Talk: reading one protein surface through a two-helix binder

At the middle of this site sits a tyrosine, at the end of a target helix and just before a short loop. It offers a binder both an aromatic ring and a polar hydroxyl. Around it lie acidic residues, and farther along is a greasy helix rich in leucine and phenylalanine. The target was the DUF3368 domain-containing protein from a Cloacimonadota bacterium. No laboratory affinity measurements support what follows: the structures and the binding outcomes were all computed.

Target sequence: MELLISDTCILIDLHNGELLEKIHELPYSLGIPDAIIYGTFDDEPELNRINAEQIIDAGFQVFSLDSDGLLEVFEIYNKYTKPSLTDIFGLVVAKRNNAILLTGDGSLRKSAAKENVEVKGTLWIMDEMIKHDILDKEYAAKSLNKILVEGAYLPKSECQKRLEQWKS

Starting binder sequence: GDSEEERERRRERLRERREELRRELRRLKEELNEAVRELFELIKEAAEADGEEARRLREEIAEKAEEIDEINQEMREIVEELRRLR

Predicted starting complex, target first:
């Protein structure tokens, strides 16, 4: 079963779209870096409304890095100027576990590509949920609107395309 | 059997235990933040050092990383206990 490693932005999107309790129904293993749950680097806002209990209840297994992994985080962080330490921590967790990294961040996506880590975003997750009959299209459209109202940074044309396809 | 007052006391004790665990989680978060800041400084120092000093700093880095892992394990245990108390 493929492993998905989530970042902060994806968790926020899932929470805002009322999708967090549903993601475990997908045929994937779910992981989250401990640095995100515990705010290790204190460089990511907005997890205050999603506590660790909720994340674990949603089916996310906690992943950590040993000292070699932490050193790799700092090495990669120094190679790229835009991603945060927390972003790179998630990238290294995904890399070391041969996992797909869930993120919507363009700079992290570029860094992940250079590190040979596959990336997927919020819209892909919703597409998968529809494909697996976890969401109907009406619910998906409402969820995406909620996510967008909260200021999610998603590609506008792809969002509009899906809203048009998901009209009830 | 138990009275309404006994049931209320049990609910209050549960709320108090959960609040204790949340306070401990916050304390551990502060320790984690400090340990991570210290690790970052050690790594920066090691990048500027050579010879015996660099070797000593690498040992300190490994030690700090183990401290961080221990703090993370303690935080995980508290989260699991909070889940059991729901």
């Amino acid at each position: 079963m493929e492993l998905l490693i989530s970042d902060t932005c994806i968790l926020i999107d899932l929470h805002n779209g009322e999708l967090l309790e549903k993601i475990h129904e997908l045929p994937y293993s779910l992981g989250i870096p401990d640095a995100i749950i515990y705010g290790t680097f204190d460089d990511e806002p907005e997890l205050n409304r999603i506590n660790a209990e909720q994340i674990i209840d949603a089916g996310f297994q906690v992943f950590s890095l040993d000292s070699d992994g932490l050193l790799e985080v700092f090495e990669i962080y120094n190679k790229y100027t835009k991603p945060s330490l927390t972003d790179i921590f998630g990238l290294v967790v995904a890399k070391r576990n041969n996992a797909i990294l869930l993120t919507g961040d363009g700079s992290l996506r570029k860094s992940a590509a250079k590190e040979n880590v596959e990336v997927k975003g919020t819209l892909w997750i919703m597409d998968e949920m529809i494909k697996h009959d976890i969401l109907d299209k009406e619910y998906a459209a409402k969820s995406l609107n909620k996510i967008l109202v909260e200021g999610a940074y998603l590609p506008k044309s792809e969002c509009q395309k899906r809203l048009e396809q998901w009209k009830s | 059997g138990d009275s309404e007052e006994e049931r209320e006391r049990r609910r209050e004790r549960l709320r108090e235990r959960r609040e204790e665990l949340r306070r401990e989680l916050r304390r551990l978060k502060e320790e984690l933040n400090e340990a991570v800041r210290e690790l970052f400084e050690l790594i920066k120092e090691a990048a500027e050092a050579d010879g015996e000093e660099a070797r000593r700093l690498r040992e300190e880095i490994a030690e700090k990383a183990e401290e961080i892992d221990e703090i993370n394990q303690e935080m995980r245990e508290i989260v699991e206990e909070l889940r059991r108390l729901r």

That tyrosine is the target's Tyr38. The starting binder was a minibinder that met the target with two helices. Its Lys29 and Met75 packed on Tyr38, and its Asn72 hydrogen-bonded to the target's Asp34. Binder arginines 18, 22, 83 and 86 paired with the target's acids Glu53 and Asp57, while binder Phe40 and Ile43 lay against the target's Leu85 and Phe74.

The first design carried p.Phe40Leu on helix 1 and p.Arg76Tyr on helix 2. It was predicted to diminish binding, so the starting binder stayed the best design so far. Phe40 had packed on the target's Leu85, and Arg76 had only grazed Tyr38. The new complex could not be modelled reliably, so its contacts are unknown. Losing an aromatic ring at 40 may have hurt, but the two edits were not separated.

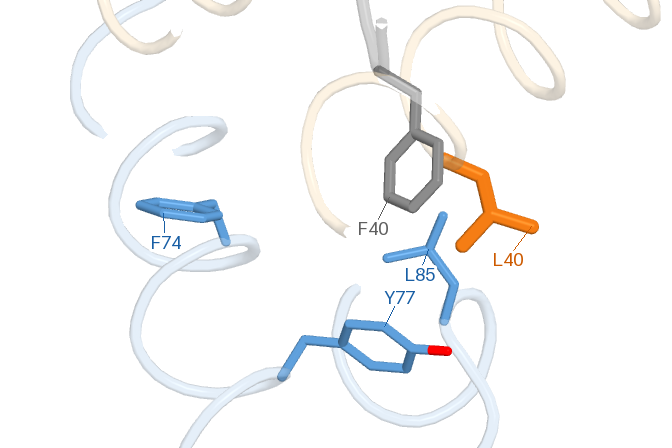
Close-up of p.Phe40Leu, with the old side chain gray, the new one orange, and target residues Phe74, Tyr77 and Leu85 blue. Here and below, any dashes link polar atoms that lie close in one sampled model; the discussion ignores those that don't recur across predictions.

Next came p.Lys29Met, p.Ala65Asn and p.Arg76Ala, again tried on the starting binder. This design, too, was predicted to diminish binding, and it was set aside. Lys29 had packed on the target's Tyr38 and Gly39, and Ala65 on its Ser67. With no dependable model of the new contacts, the cause stays open; a bulkier side chain at 65 may have fitted less well.

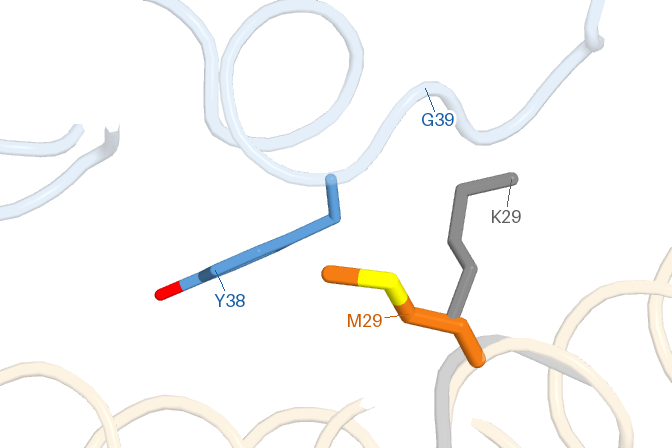
Close-up of p.Lys29Met, laid onto the earlier design's pose, with target residues Tyr38 and Gly39.

Position 29 came up again with p.Lys29Ile, joined by p.Leu82Met on helix 2. Predicted binding was about the same, and the starting binder was kept. Ile29 still packed on Tyr38 but no longer on Gly39, and Met82 lost Leu82's contact with Glu53. The binder shifted: its Asn33 gained a hydrogen bond to the backbone of Tyr38, while its Val36 let go of Thr40. These gains and losses may have roughly cancelled.

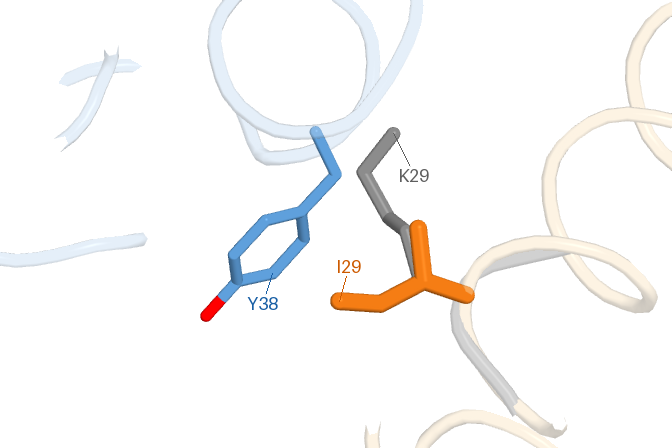
Close-up of p.Lys29Ile, with the old binder laid onto the new pose and target residue Tyr38.

The following design paired p.Arg22Lys with p.Ala65Asp. It was predicted to diminish binding and was not carried forward. Arg22 had formed a salt bridge with the target's Glu53, and lysine keeps that positive charge. Ala65 had packed on Ser67, where a larger, charged side chain may be less welcome. No trustworthy complex was available to test either idea.

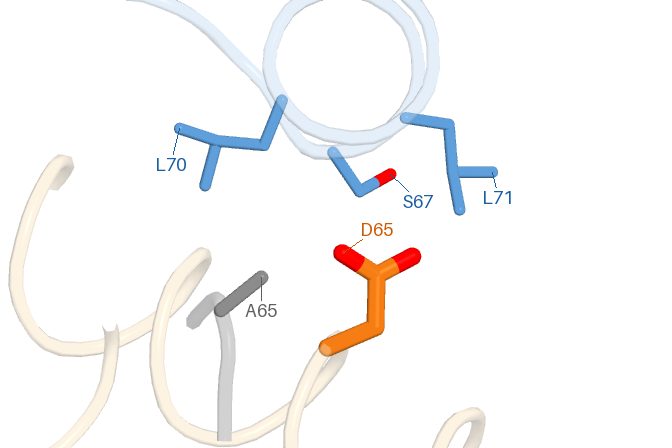
Close-up of p.Ala65Asp, with target residues Ser67, Leu70 and Leu71.

Three edits then went in together: p.Lys44Ala, p.Asn72Ser and p.Arg76His. The design was predicted to boost binding greatly, and it became the best design so far. Residue 44 had no steady contact before or after. Ser72 kept the hydrogen bond to Asp34 and also packed on it. His76 both hydrogen-bonded to and packed on Tyr38, which Arg76 had barely reached. An aromatic, polar side chain plausibly suits a tyrosine, though the gain belongs to the set. In the shifted pose, Asn33 packed on Gly39, Val36 again lost Thr40, and the binder's Asp69 came uncomfortably near the target's Asp34.

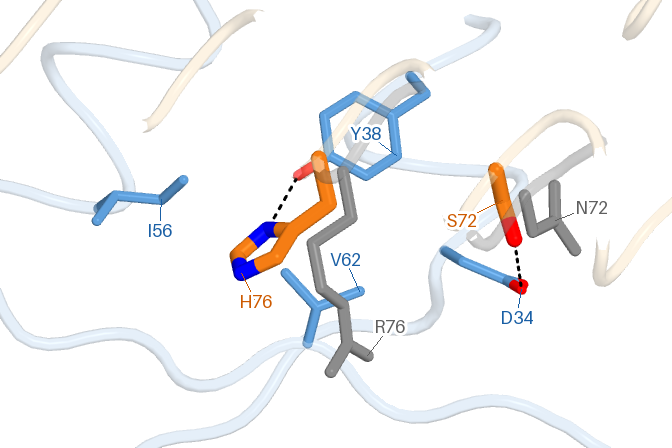
Close-up of p.Asn72Ser and p.Arg76His, with target residues Asp34, Tyr38, Ile56 and Val62.

On that new background, p.Ala47Glu was combined with p.His76Arg, a return to the original arginine. The pair was predicted to diminish binding severely, and neither edit was kept. Ala47 had packed on the target's Phe74, an oily neighbor for a charged glutamate, and His76 had held Tyr38. Those losses are a plausible cause, but the new interface was too uncertain to read.

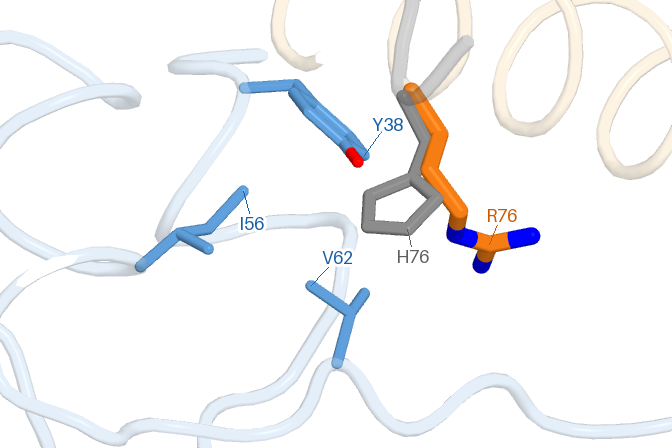
Close-up of p.His76Arg, with target residues Tyr38, Ile56 and Val62.

The same histidine changed once more in a design with p.Asn33Thr, p.Val36Ile and p.His76Tyr. A large drop in predicted binding followed, and the best design so far stood. Tyr76 packed on Val62, and only its backbone hydrogen-bonded to Tyr38. Thr33 lost Asn33's contacts with Gly39, including a hydrogen bond to its backbone. Ile36 packed on Phe89, Lys29 packed on Tyr38, and Asp69 moved away from Asp34. The lost polar contacts may have outweighed these gains.

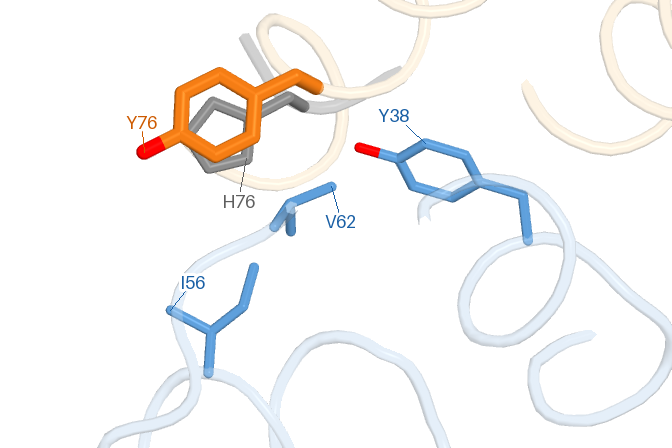
Close-up of p.His76Tyr, with target residues Tyr38, Ile56 and Val62.

Helix 1 was the site of both p.Leu32Glu and p.Leu39Phe. Together they were predicted to diminish binding sharply, and they were dropped. Leu32 had packed on Tyr38; Glu32 instead faced Asp34, where two negative charges would be expected to repel. Phe39 still packed on the target's Leu70. The pose moved, Asn33 lost Gly39, and new packing by Ile61, Ile68 and Asp69 on Phe74, Leu70 and Asp66 did not rescue the prediction. Asp69's own crowding of Asp34 was gone.

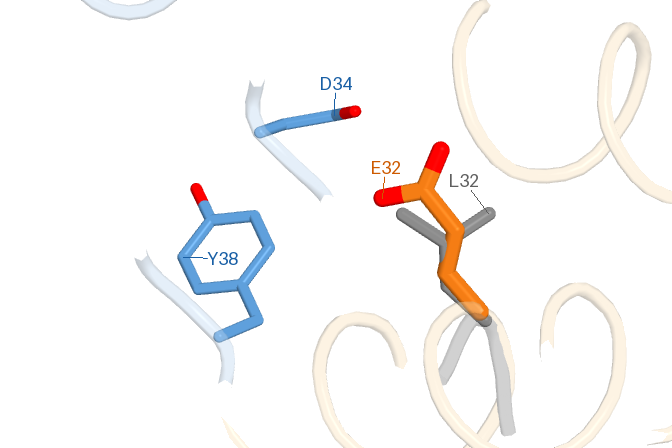
Close-up of p.Leu32Glu, with the old binder laid onto the new pose and target residues Asp34 and Tyr38.

What about an aromatic ring at 32? The design joined p.Lys29Ala to p.Leu32Phe. It was predicted to diminish binding, so the background did not change. Phe32 packed on Asp34, Ala35 and Phe41, and Asp69 no longer crowded Asp34. But Ala29 only brushed Tyr38, whereas Lys29 had packed on Gly39 and formed a salt bridge with the target's Asp42. Losing that charge pair may have been the cost.

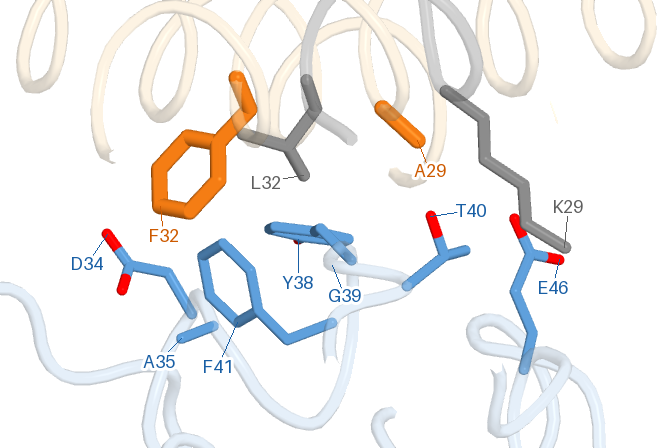
Close-up of p.Leu32Phe and p.Lys29Ala, with target residues Asp34, Ala35, Tyr38, Gly39, Thr40, Phe41 and Glu46.

The phenylalanine returned, this time with p.Met75Asn and with Lys29 intact. This design was predicted to boost binding, and both edits were carried forward. Phe32 packed on Asp34, Ala35 and Gly39, a wider reach than Leu32's hold on Tyr38. Asn75 still packed on Tyr38, and the like-charge approach of Asp69 to Asp34 disappeared. The larger ring may have helped, but asparagine could share the credit.

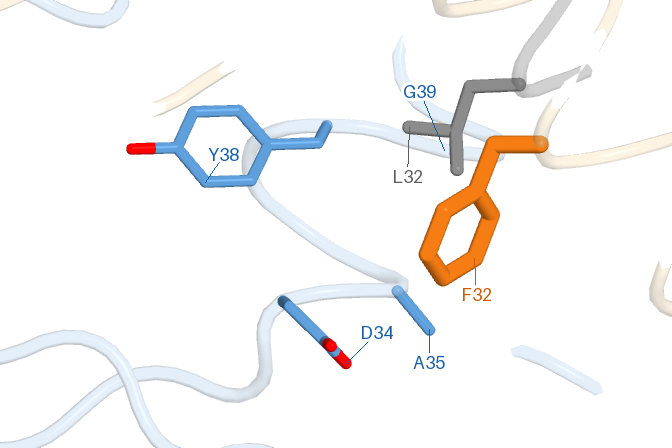
Close-up of p.Leu32Phe, with target residues Asp34, Ala35, Tyr38 and Gly39.

One hydroxyl was then added to that ring, as p.Phe32Tyr, alongside p.Arg18Met and p.Arg86Ala. The design was predicted to diminish binding and was rejected. Tyr32 kept the packing and gained hydrogen bonds to Asp34 and to the backbone of Ala35. Meanwhile the salt bridges from Arg18 to Glu53 and from Arg86 to Asp57 vanished. Those lost charge pairs are the likelier cause, so the tyrosine itself remains unjudged.

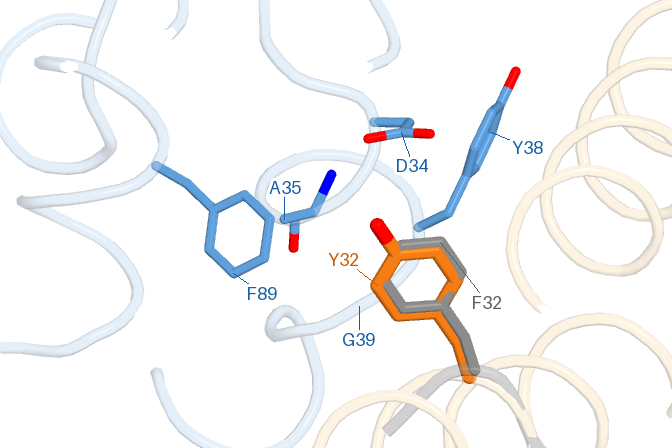
Close-up of p.Phe32Tyr, with target residues Asp34, Ala35, Tyr38, Gly39 and Phe89.

Now p.Ile43Val, p.Ala65Asp and p.Leu82Ile were combined. Predicted binding fell heavily, and the best design so far was unchanged. Val43 still packed on Leu71 and Phe74, and Ile82 on Glu53. Asp65 hydrogen-bonded to Ser67 and packed on Leu70. Phe40 and Ala44 even gained contacts with Val73 and Phe74. Elsewhere, Arg18 lost Glu53, Ser72 lost its packing on Asp34, and His76 lost its packing on Tyr38. These losses may contribute, but the contacts do not fully explain so large a fall.

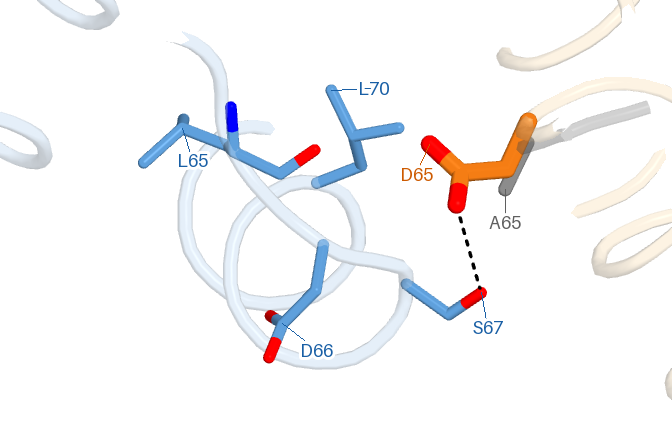
Close-up of p.Ala65Asp, with target residues Leu65, Asp66, Ser67 and Leu70.

The next pair was p.Asn33Ala on helix 1 and p.Ile68Ser on helix 2. It was predicted to diminish binding and went no further. Asn33 had packed on Gly39 and Thr40; the smaller Ala33 barely met Gly39. Ser68 lost Ile68's already faint touch on Leu70. Phe32 gained Tyr38 and Ala47 gained Phe74, but Val36 lost Phe89 and Phe40 lost Phe74. Less side chain facing the loop may be part of the reason.

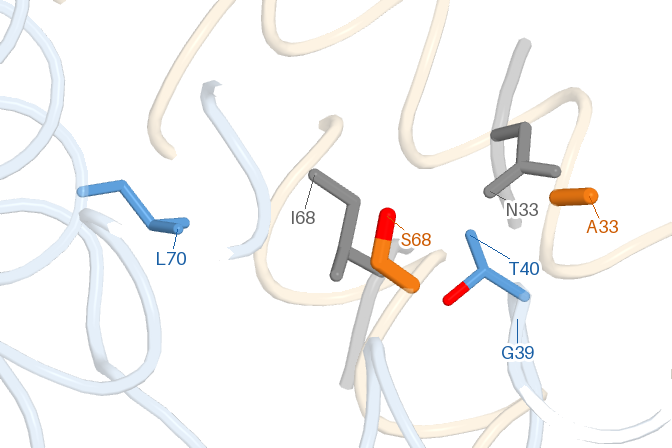
Close-up of p.Asn33Ala and p.Ile68Ser, with target residues Gly39, Thr40 and Leu70.

Threonine was tried again at that position, as p.Asn33Thr, now with p.Ala62Asp. The design was predicted to boost binding and became the best design so far. Thr33 hydrogen-bonded to Thr40 and to its backbone, and packed on Phe41. Asp62, at a position with no steady contact before, hydrogen-bonded to Ser67. Phe32 added Tyr38 and Phe41, and Phe40 added Val73. A small side chain with both polar and nonpolar parts seems suited to this loop, though Asp62 may deserve some credit.

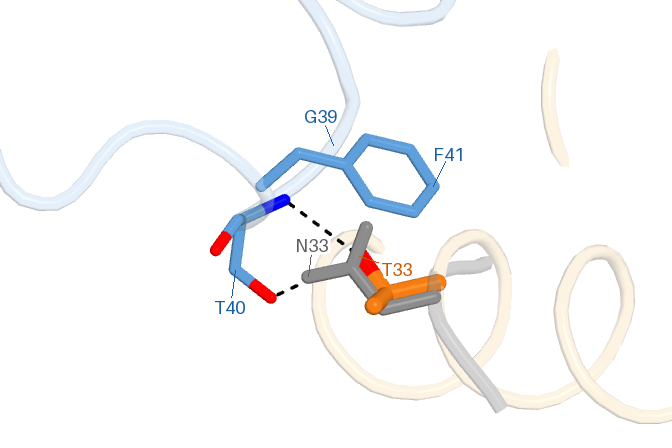
Close-up of p.Asn33Thr, with target residues Gly39, Thr40 and Phe41.

Helix 2 then took p.His76Phe, p.Leu82Met and p.Arg83Tyr. The result was predicted to diminish binding by a wide margin, and it was discarded. Phe76 kept only a backbone hydrogen bond to Tyr38. Met82 still packed on Glu53. Tyr83 hydrogen-bonded to and packed on Asp57, but Arg83's salt bridge there was gone, along with its packing on Glu53 and Ile56. Arg58 also lost its salt bridge with Asp68, Phe40 lost Val73 and Ala44 lost Phe74, against one gain, Lys29 on Thr40. Lost charge pairing is a reasonable suspect.

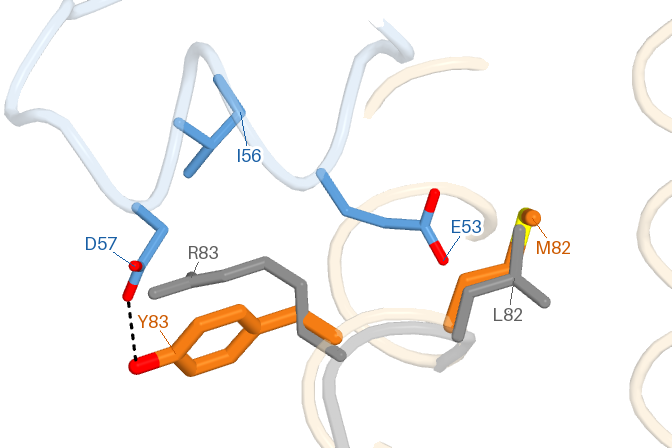
Close-up of p.Arg83Tyr and p.Leu82Met, with target residues Glu53, Ile56 and Asp57.

Another trio followed: p.Ile43Ala, p.His76Leu and p.Leu82Met. Predicted binding hardly changed, and the existing best was retained. Ala43 kept Phe74 but lost Leu71, Leu76 barely reached Tyr38 and Ile56, and Met82 held Glu53. Ile61 gained Leu71, while Phe32 lost Phe41 and Thr33 lost one of its hydrogen bonds to Thr40. On contacts alone a decline might be expected, so they do not explain this result.

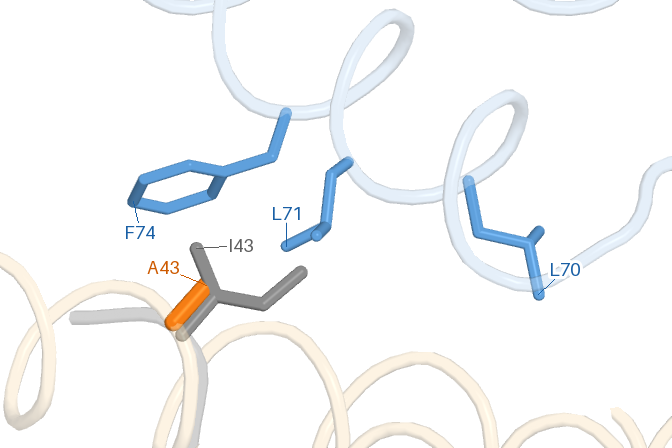
Close-up of p.Ile43Ala, with target residues Leu70, Leu71 and Phe74.

Attention returned to residue 32 with p.Phe32His, coupled to p.Glu80Phe. The design was predicted to diminish binding strongly and was left behind. His32 barely touched Asp34, where Phe32 had packed on Asp34, Ala35, Tyr38 and Phe41. Phe80 made no steady contact, and Thr33 and Val36 both lost Phe41. The smaller, more polar ring may have given up too much packing.

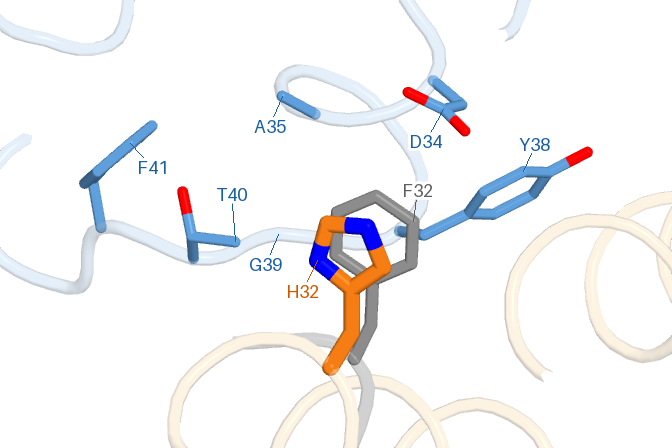
Close-up of p.Phe32His, with target residues Asp34, Ala35, Tyr38, Gly39, Thr40 and Phe41.

Then came p.Arg22Asn, p.Phe32Val and p.Asp62Thr. Together they were predicted to diminish binding markedly, and none was adopted. At stake were Arg22's salt bridge with Glu53, Phe32's broad packing and Asp62's hydrogen bond to Ser67. Asparagine lacks the charge and valine lacks the ring, so both could have hurt, but no reliable new pose showed which mattered.

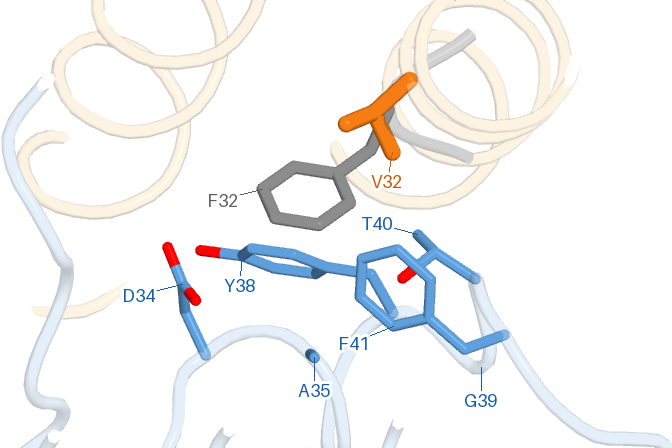
Close-up of p.Phe32Val, with target residues Asp34, Ala35, Tyr38, Gly39, Thr40 and Phe41.

The best design overall was therefore the one that introduced Thr33 and Asp62, on top of Phe32, Ala44, Ser72, Asn75 and His76. Compared with the starting binder, it was predicted to boost binding greatly.

Final binder sequence: GDSEEERERRRERLRERREELRRELRRLKEEFTEAVRELFELIAEAAEADGEEARRLREEIDEKAEEIDEISQENHEIVEELRRLR

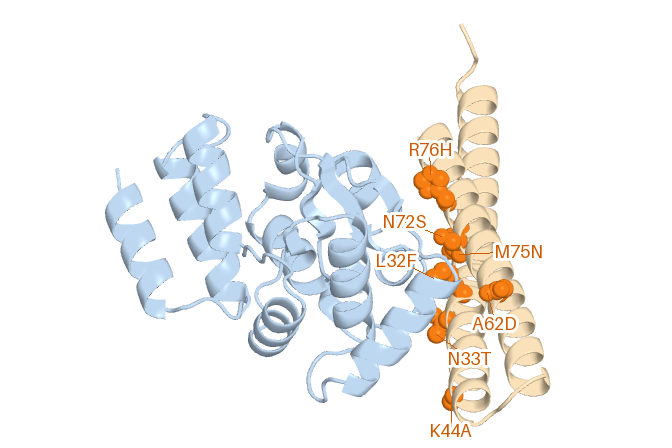
The whole final complex, with the target pale blue, the binder pale orange, and side chains that differ from the start shown as orange spheres.

So what did the predictions favor for this target? At binder position 32, they favored a large aromatic side chain: phenylalanine covered Asp34, Ala35, Tyr38 and Phe41, while designs with glutamate, histidine or valine there fell far back. Tyrosine was never tested apart from the loss of two arginines. At 33, threonine looked useful against Thr40 and Phe41, but only when the pose let it reach them.

At 76, histidine gave the fullest contact with Tyr38. Arginine, tyrosine and phenylalanine appeared in weaker designs, yet leucine was tolerated in one combination, so histidine is favored rather than required. Ser72 suited Asp34, and Asp62 suited Ser67, although neither was tested alone.

The acidic patch at Glu53 and Asp57 called for positive charge from Arg18, Arg22, Arg83 and Arg86; designs that removed those charges did worse. Lys29 is best kept, though isoleucine passed once. Toward the greasy helix, the predictions favored nonpolar side chains at 39, 40 and 43, with small alanines at 44, 47 and 65. Position 43 tolerated trimming in one design.

The things to avoid are negative charge near Asp34, a charged residue against Phe74, and bulkier polar groups at 65. Because most edits arrived in company, these are leads to test one at a time, not settled rules.